The target is ribosomal protein L25 (general stress protein Ctc) from Dethiosulfovibrionaceae.

Target sequence: MSENVKIILEARNETGKEVCGRLRRQGCLPVVVYGPGMKEPLLAKTDAKAAEAYLVGDFKSCQYDVTLPCGTVKTCSIKSAAKNHGTDQLLHIDFYCAE

Starting antibody Fv, with VH and VL each numbered sequentially: VH: EVQLVQSGAEVKKPGSSVKVSCKASGGTDDIYIISWVRQAPGQGLEWMGGILSLFDLTNYAQKFQGRVTITADESTSTAYMELSSLRSEDTAVYYCARRDLGPPDGIDSWGQGTLVTVSS VL: NFMLTQPHSVSESPGKTVTISCTRSSGNIGDYSVYWYQQRPGSAPTTVIYRDDKRPSGVPDRFSGSIDSSSNSASLTISGLKTEDEADYYCQSSDEDGLYQVFGGGTKLTVL

Here is the predicted structure of the unmutated complex.
């Protein structure tokens, strides 16, 4: 059986201004998750090195098995991913999760 | 509590464009949604569109698709709404509203409104 | 897309209770958060209920929100009505991806 790439998201407990910069310095990427049945958009984070591995090729046309911080697994697509063009550093990812 | 201050009232001619600004102060997180909502005289609230900050994820009401552009500038904590091809029925008060997504809050703050009058 | 339908107007006497309904035309009301806003004449809206049933700090506990899945509706209930509650009230919810917003048509509350 073929399997989707698996992605693990962690709870984002960090608050305040410039949090996303701090997360990146700690080796994490800020993530937002949204889609049908999610009452509010979910803020999360993921490991930046792990993200580099799945943000290759035509990653926007792929589906992923995404484990949310609560432990629920959803099938998601990557709606966008941003990089700093000068440094190639990943900045953030947003997931659309249909199920 | 975040406070939103919008740019001043404008008088515009049909066919022109308007760009309204919405500057935030006191926000507790760098990730938030800005919505633009208008209210024609004597009418209800009408959602035009919104943007999720830092992700530049925009959605627009179908009625305004192709005429509205919403942007955010994190360096100045300012969001913008530009409405093009103005008509007399676009005369309304335009509000911005901000909803912080990070803990601890999910409460909207509203700007004071910007009157845009479209007349020949 | 979907619509949120509210009664055009409601009225009630001081000290009494009023309930304003907000019925969703398609999709499930419980799938996305419902927000309620109060707008007094000449003023910007303010939030009185967020995330279905939560009150912002400073909003009296006589304001409450609820969801009824069987009628596919949300309700704003105001008990112990005061003349200062006279305002327009709007519900708001989301569509499909949680980012597209829809407002109800608004309800004018008159306190007689």
């Amino acid at each position: 059986m073929s399997e989707n790439v698996k992605i693990i998201l962690e709870a984002r407990n960090e608050t305040g201004k410039e949090v996303c910069g701090r997360l990146r310095r700690q080796g994490c990427l800020p993530v937002v998750v949204y889609g049908p049945g999610m009452k509010e958009p979910l803020l999360a984070k993921t490991d930046a090195k792990a993200a580099e591995a799945y943000l290759v090729g035509d990653f926007k046309s792929c589906q992923y098995d995404v484990t949310l911080p609560c432990g629920t697994v959803k099938t998601c697509s990557i709606k966008s991913a941003a990089k700093n063009h000068g440094t190639d550093q990943l900045l953030h990812i947003d997931f659309y999760c249909a199920e | 509590e975040v406070q939103l201050v919008q740019s001043g009232a404008e008088v515009k001619k049909p066919g022109s464009s308007v760009k309204v600004s919405c500057k935030a102060s006191g926000g507790t997180d760098d990730i938030y949604i800005i919505s633009w909502v208008r209210q024609a005289p004597g009418q209800g609230l009408e959602w035009m569109g919104g943007i999720l900050s830092l992700f530049d994820l925009t959605n627009y009401a179908q009625k305004f698709q192709g005429r509205v552009t919403i942007t955010a500038d994190e360096s100045t904590s300012t969001a913008y709404m530009e409405l093009s091809s103005l008509r007399s029925e676009d005369t309304a008060v335009y509000y911005c509203a901000r909803r912080d997504l990070g803990p601890p809050d999910g409460i909207d703050s509203w700007g004071q409104g910007t009157l845009v009058t479209v007349s020949s | 897309n979907f619509m949120l339908t509210q009664p055009h107007s409601v009225s009630e006497s001081p000290g009494k209770t009023v309930t304003i309904s907000c019925t969703r035309s398609s999709g499930n009301i419980g799938d996305y958060s419902v927000y309620w806003y109060q707008q007094r004449p000449g003023s910007a809206p303010t939030t009185v209920i967020y995330r279905d049933d939560k009150r912002p700090s400073g909003v009296p506990d006589r304001f409450s929100g609820s969801i009824d899945s069987s009628s596919n509706s949300a309700s704003l209930t105001i008990s112990g009505l005061k003349t200062e509650d006279e305002a327009d009230y709007y519900c708001q919810s989301s569509d499909e991806d949680g980012l597209y917003q829809v407002f109800g048509g608004g309800t004018k509350l008159t306190v007689l």

All structures and outcomes described here were computed, and none was confirmed by experiment.

## VH L52D

The first swap put aspartate in place of VH Leu52, a CDR-H2 residue that rested against target Val32. Predicted binding was sharply reduced. The variant could not be placed reliably on the target, probably because a carboxylate is costly to strip of water beside a nonpolar side chain.

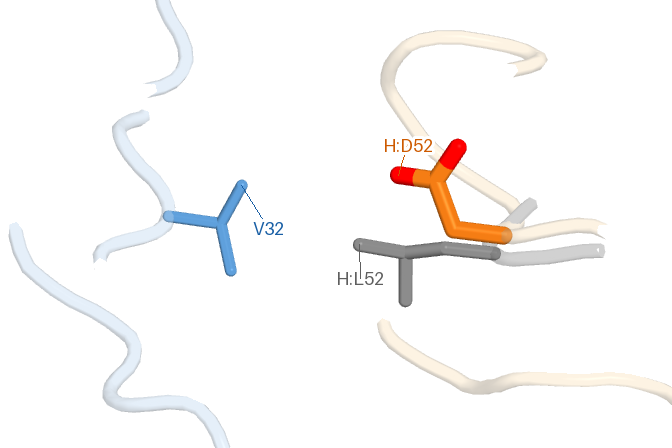
VH L52D laid onto the earlier pose near target Val32, with the old side chain gray, the new one orange and the target blue. These views use one predicted model apiece and draw its polar contacts as dashes; the text goes by what most predictions agree on, which may be fewer bonds.

## VH G27Y/D30S/L101R

VH Gly27 only grazed target Lys17, while VH Leu101 in CDR-H3 lay against Pro41 and Leu43. VH Asp30 in CDR-H1 formed a salt bridge with target Arg12, touched Glu18 and Cys20, and hydrogen-bonded to the backbone of Val19 and Cys20. With all three replaced, predicted affinity fell steeply. No dependable pose emerged. Losing the carboxylate or bringing a charge to a hydrophobic patch could explain this, but the swaps were not separated.

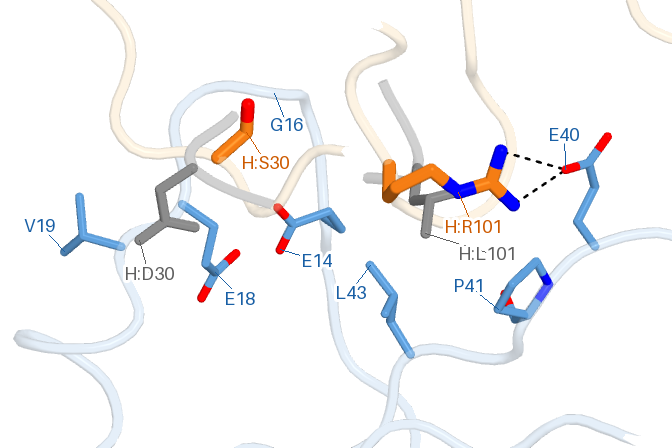
VH D30S/L101R with target Glu18, Val19, Pro41 and Leu43.

## VH D30F and VL D31S/D97N

Here VH Asp30, the partner of target Arg12, became phenylalanine. Also swapped were VL Asp31, which touched target Gly37, and VL Asp97, which met Tyr34 and Tyr96 and shared a backbone hydrogen bond with Gly35. The combination was predicted to be strongly deleterious. Its binding mode was uncertain, and any of the lost carboxylates might have mattered.

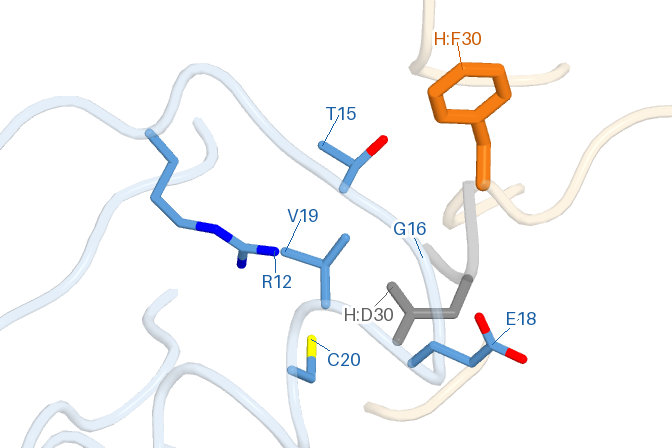
VH D30F beside target Arg12, Glu18, Val19 and Cys20.

## VH L52I/F55Y and VL Y32M

In CDR-H2, VH Leu52 touched target Val32, and VH Phe55 sat against Val31, Val32, His92 and Asp94. VL Tyr32 leaned on target Pro36. Predicted affinity was lower after these swaps. VL Met32 still reached the proline, but neither new VH residue held a stable contact, and CDR-H1 contacts rearranged. An earlier branch point or an added hydroxyl may have fitted poorly around target Val32.

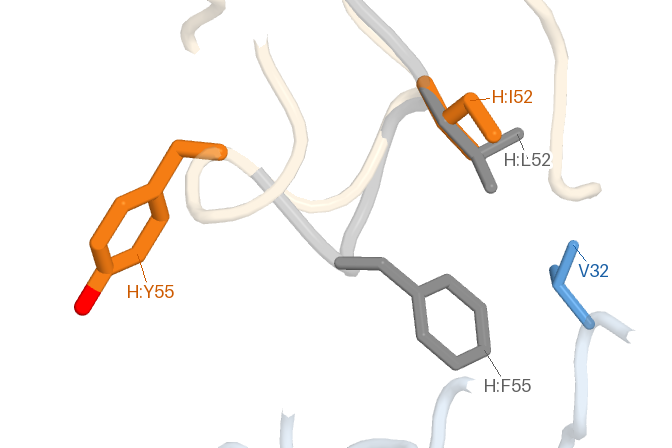
VH L52I/F55Y near target Val32, with the old binder laid onto the new pose.

## VH D30Y/L52F/G102Y

Aromatic rings replaced VH Asp30 at target Arg12, VH Leu52 at Val32, and VH Gly102, which just brushed Leu43. Predicted binding was greatly reduced, and the complex had no convincing arrangement. Crowding was one possibility. Every variant lacking VH Asp30 had also lost its pose, which suggested a need for that acid, although other swaps always came with it.

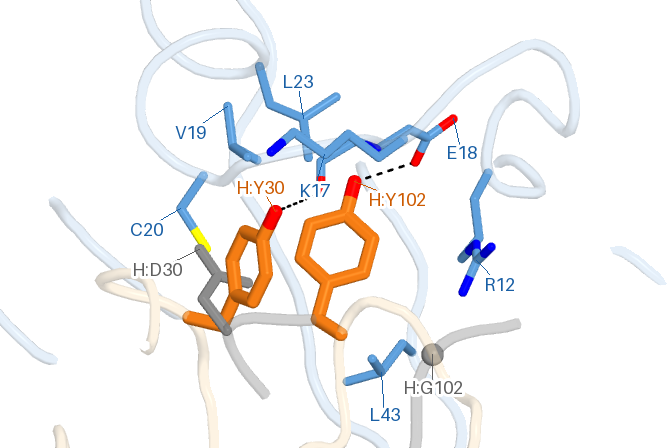
VH D30Y/G102Y with target Arg12, Val19, Cys20 and Leu43.

## VH I31W

VH Ile31 in CDR-H1, which touched target Cys20 and Leu43, was enlarged to tryptophan. Predicted affinity rose, making this the best design so far.

The indole kept target Leu43 and reached across Pro30, Val31, Val32 and His92. A broad ring probably covered this mostly nonpolar strand surface better than isoleucine could. The loop also adjusted: VH Asp29 gave up its salt bridge with target Arg12 and gained a backbone hydrogen bond with Lys17, against which VH Thr28 now packed.

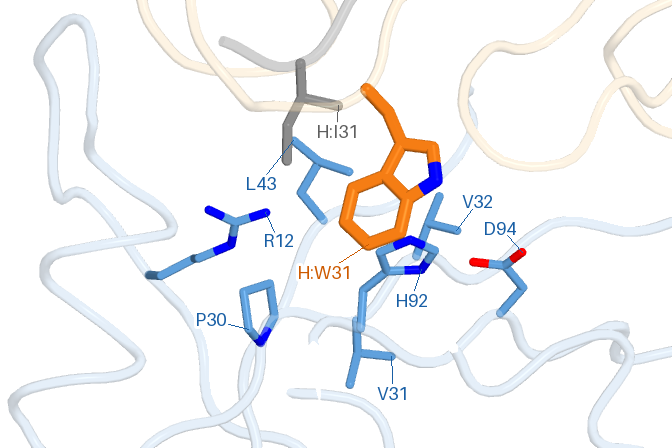
VH I31W among target Pro30, Val31, Val32, Leu43 and His92.

## VH D29F

In the design carrying VH Trp31, phenylalanine replaced VH Asp29. Besides its bond to target Lys17, the aspartate had touched Glu18 and Cys20 and hydrogen-bonded to the backbone of Val19, Cys20 and Gly21. Predicted affinity was far lower. The ring merely skimmed target Lys17, and the pose moved. The aspartate had probably capped exposed amides at the start of the target helix, which a phenyl group cannot do.

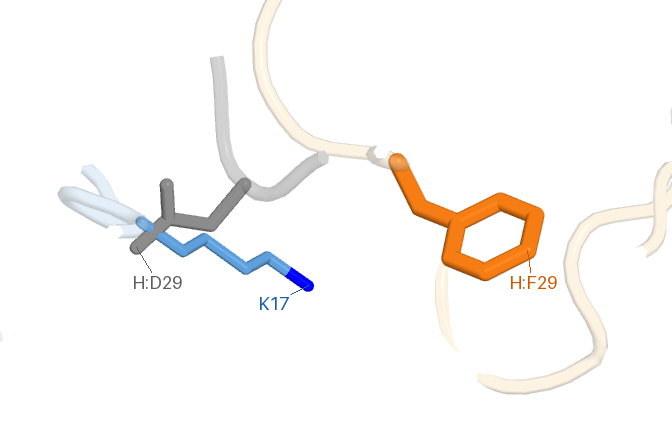
VH D29F near target Lys17, with the old binder laid onto the new pose.

## VH G102F

VH Gly102 in CDR-H3, in marginal contact with target Leu43, received a phenyl side chain. The swap was predicted to be highly deleterious. The ring did find target Arg12, Asn13, Glu14, Thr15 and Leu43, but VH Thr28 and Asp29 lost their contacts with Lys17, and VH Pro103 left Thr15. The added bulk seemed to displace interactions worth more than those it made.

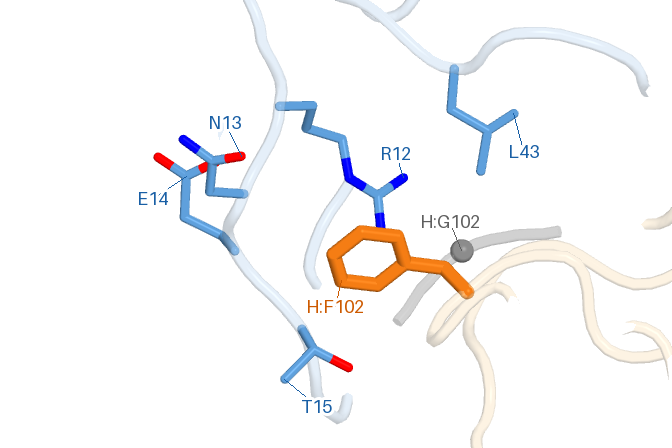
VH G102F with target Arg12, Asn13, Glu14, Thr15 and Leu43.

## VH W31I and VL N28D/S33G

This variant returned VH Trp31, on the target's strand surface, to isoleucine. It also changed VL Asn28, which had no lasting contact, and VL Ser33, which hydrogen-bonded to target Glu40 and the Lys39 backbone. Predicted binding was severely reduced. With no trustworthy pose to inspect, the missing indole and serine hydroxyl were both plausible causes.

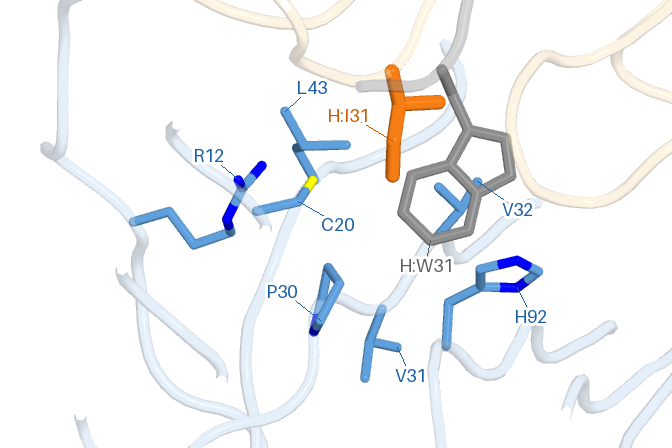
VH W31I with target Cys20, Pro30, Val32, Leu43 and His92.

## VH L57I

VH Leu57 in CDR-H2, lying against target Tyr34, was exchanged for its isomer. Predicted binding was improved, and the swap was carried forward alongside VH Trp31.

The isoleucine touched the same tyrosine, so its own contact did not explain the gain. Elsewhere, VH Trp31 acquired a hydrogen bond to target Asp94, and VH Phe55 reached Ala81 and Ala82. The different branching may have helped these aromatic residues settle.

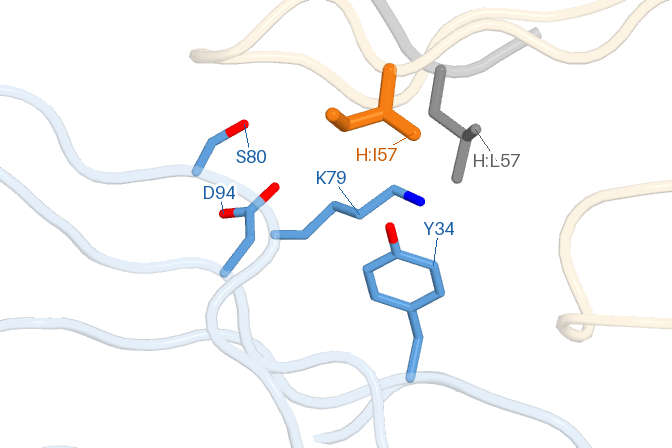
VH L57I with target Tyr34, Lys79, Ser80 and Asp94.

## VL S33N

Asparagine replaced VL Ser33 in CDR-L1, which both packed against and hydrogen-bonded to target Glu40 and shared a backbone bond with Lys39. Predicted affinity fell markedly. The asparagine still bonded to both residues, but VH Trp31 lost its bond to target Asp94, VH Asp30 left Val19, and VH Leu52 left Tyr34. Accommodating the longer side chain may have disturbed the seating of VH.

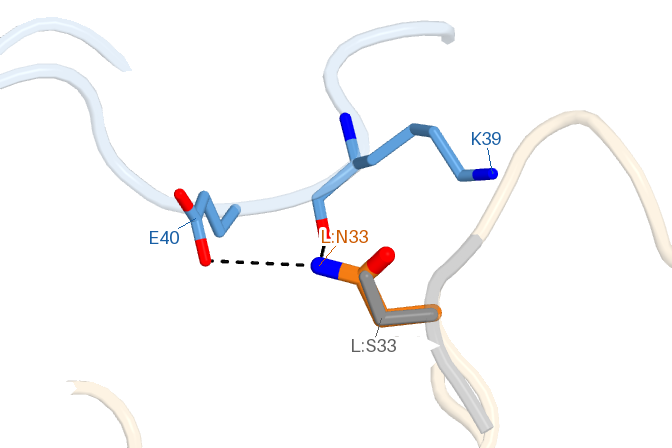
VL S33N beside target Lys39 and Glu40.

## VH D29E

This swap lengthened VH Asp29, bonded to the target backbone from Val19 to Gly21, by one methylene. Predicted affinity was much lower. The glutamate formed a salt bridge with target Arg12 instead of engaging the helix, and VH Trp31 came away from Val32 and His92. Charge alone was apparently insufficient, since the cap seemed to depend on the shorter reach of aspartate.

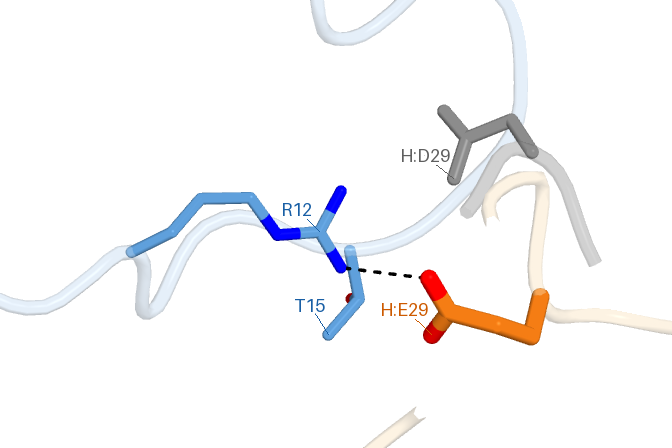
VH D29E near target Arg12 and Thr15, with the old binder laid onto the new pose.

## VH T28S and VL D31R/E96G

Of the residues swapped here, VH Thr28 lay against target Lys17, VL Asp31 now only brushed Met38 and Lys39, and VL Glu96 grazed Gly35 and Pro36. Together the swaps were predicted to be beneficial, and all three entered the best design so far.

VL Arg31 hydrogen-bonded to the backbone of target Pro36, while VH Ser28 and VL Gly96 kept their predecessors' contacts. Arginine's long reach suits an exposed loop carbonyl, and shedding negative charge may also have helped, but no single swap could be credited.

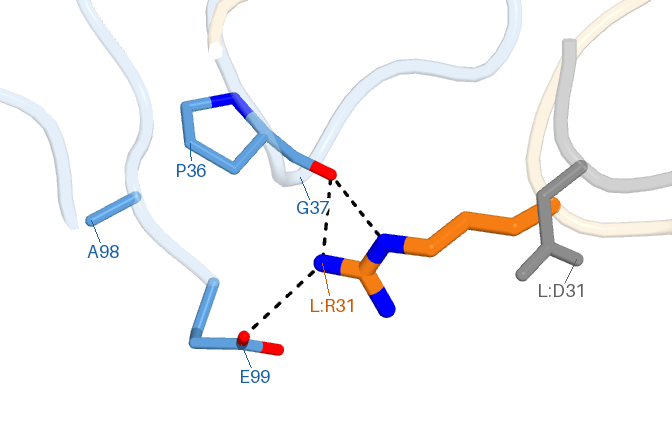
VL D31R with target Pro36, Gly37, Ala98 and Glu99.

## VH W31I

The return to isoleucine was now made alone, removing the indole that covered the target strands and bonded to Asp94. Predicted binding was strongly reduced. VH Ile31 retained only target Leu43, and VH Asp29 lost its bonds to Lys17 and Cys20. The tryptophan therefore seemed both to supply packing and to hold its loop against the helix.

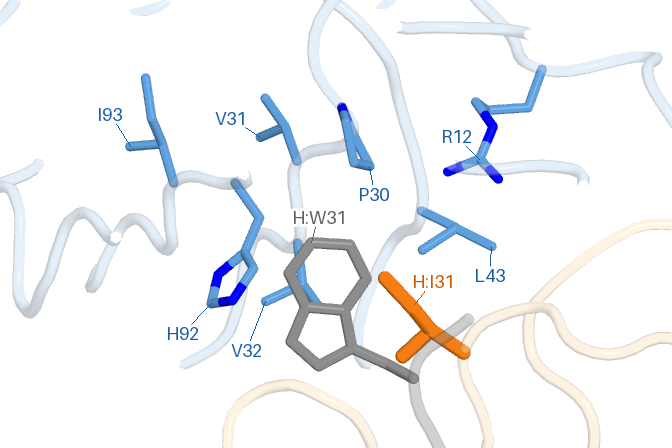
VH W31I among target Pro30, Val31, Val32, Leu43 and His92.

## VH D29F in a new background

Phenylalanine again replaced VH Asp29 at the start of the target helix, this time with the later swaps in place. Predicted affinity fell. The ring found no stable partner, the Fv shifted, and VH Asp30 lost its salt bridge with target Arg12. As before, losing the helix cap was the likely cause.

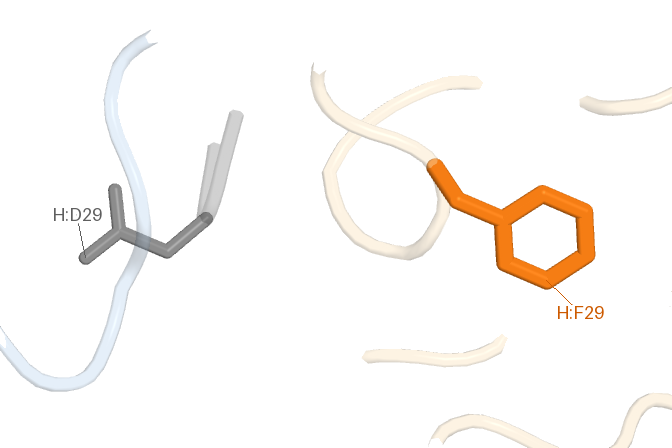
VH D29F with the old binder laid onto the new pose and no target residue near enough to draw.

## VH L54V

VH Leu54 in CDR-H2, which rested on target His92, was shortened to valine. This was predicted to be deleterious. The valine still met the histidine, but VH Trp31 lost its bond to target Asp94 and VH Leu52 parted from Tyr34. The cost may have been indirect, arising from how the loops sat.

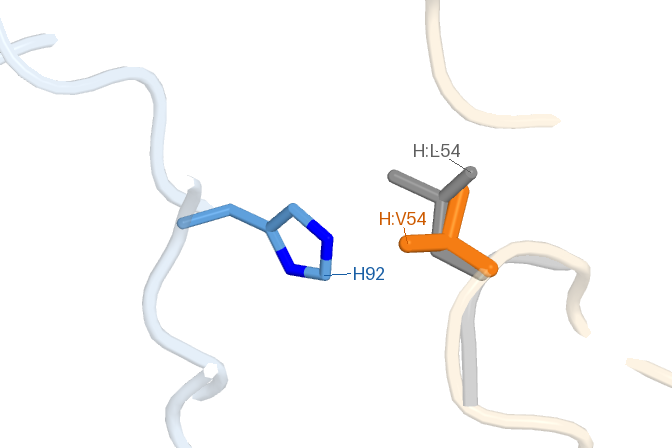
VH L54V beside target His92.

## The best design and what the target favored

The best design overall carried VH T28S/I31W/L57I and VL D31R/E96G. Its predicted affinity was far higher than that of the starting Fv, and its interface was modelled with confidence.

Final sequence: VH: EVQLVQSGAEVKKPGSSVKVSCKASGGSDDWYIISWVRQAPGQGLEWMGGILSLFDITNYAQKFQGRVTITADESTSTAYMELSSLRSEDTAVYYCARRDLGPPDGIDSWGQGTLVTVSS VL: NFMLTQPHSVSESPGKTVTISCTRSSGNIGRYSVYWYQQRPGSAPTTVIYRDDKRPSGVPDRFSGSIDSSSNSASLTISGLKTEDEADYYCQSSDGDGLYQVFGGGTKLTVL

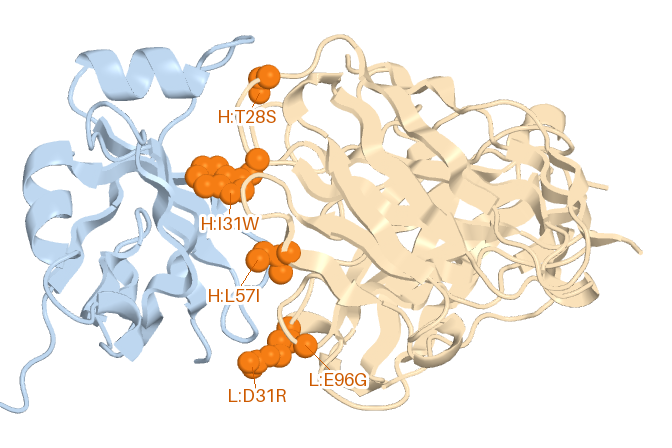
The whole final complex, with the target pale blue, the binder pale orange and the side chains that differ from the start as orange spheres.

The predictions favored a closely fitted CDR-H1. That meant aspartate at VH 29 for the start of the target helix, and tryptophan at VH 31 to cover the strands and bond to Asp94. VH Asp30, paired with target Arg12, probably belonged with them, though it was never changed alone. In CDR-H2, nonpolar side chains were preferred: VH Leu52 by target Tyr34, VH Leu54 and Phe55 by His92, and isoleucine at VH 57.

On the VL side, the favored design kept a small serine at position 33 against target Glu40. With less direct support, it also placed VL Arg31 at the target's Pro36 backbone, VL Asp52 at Lys39, and VL Asp97 against Tyr34 and Tyr96, while VH Leu101 covered Pro41 and Leu43.

The predictions argued against an acid at VH 52, a longer or aromatic residue at VH 29, smaller side chains at VH 31 and 54, and added bulk at VH 102 or VL 33. Several such swaps kept or gained local contacts while loosening others, so each was best judged across the whole interface.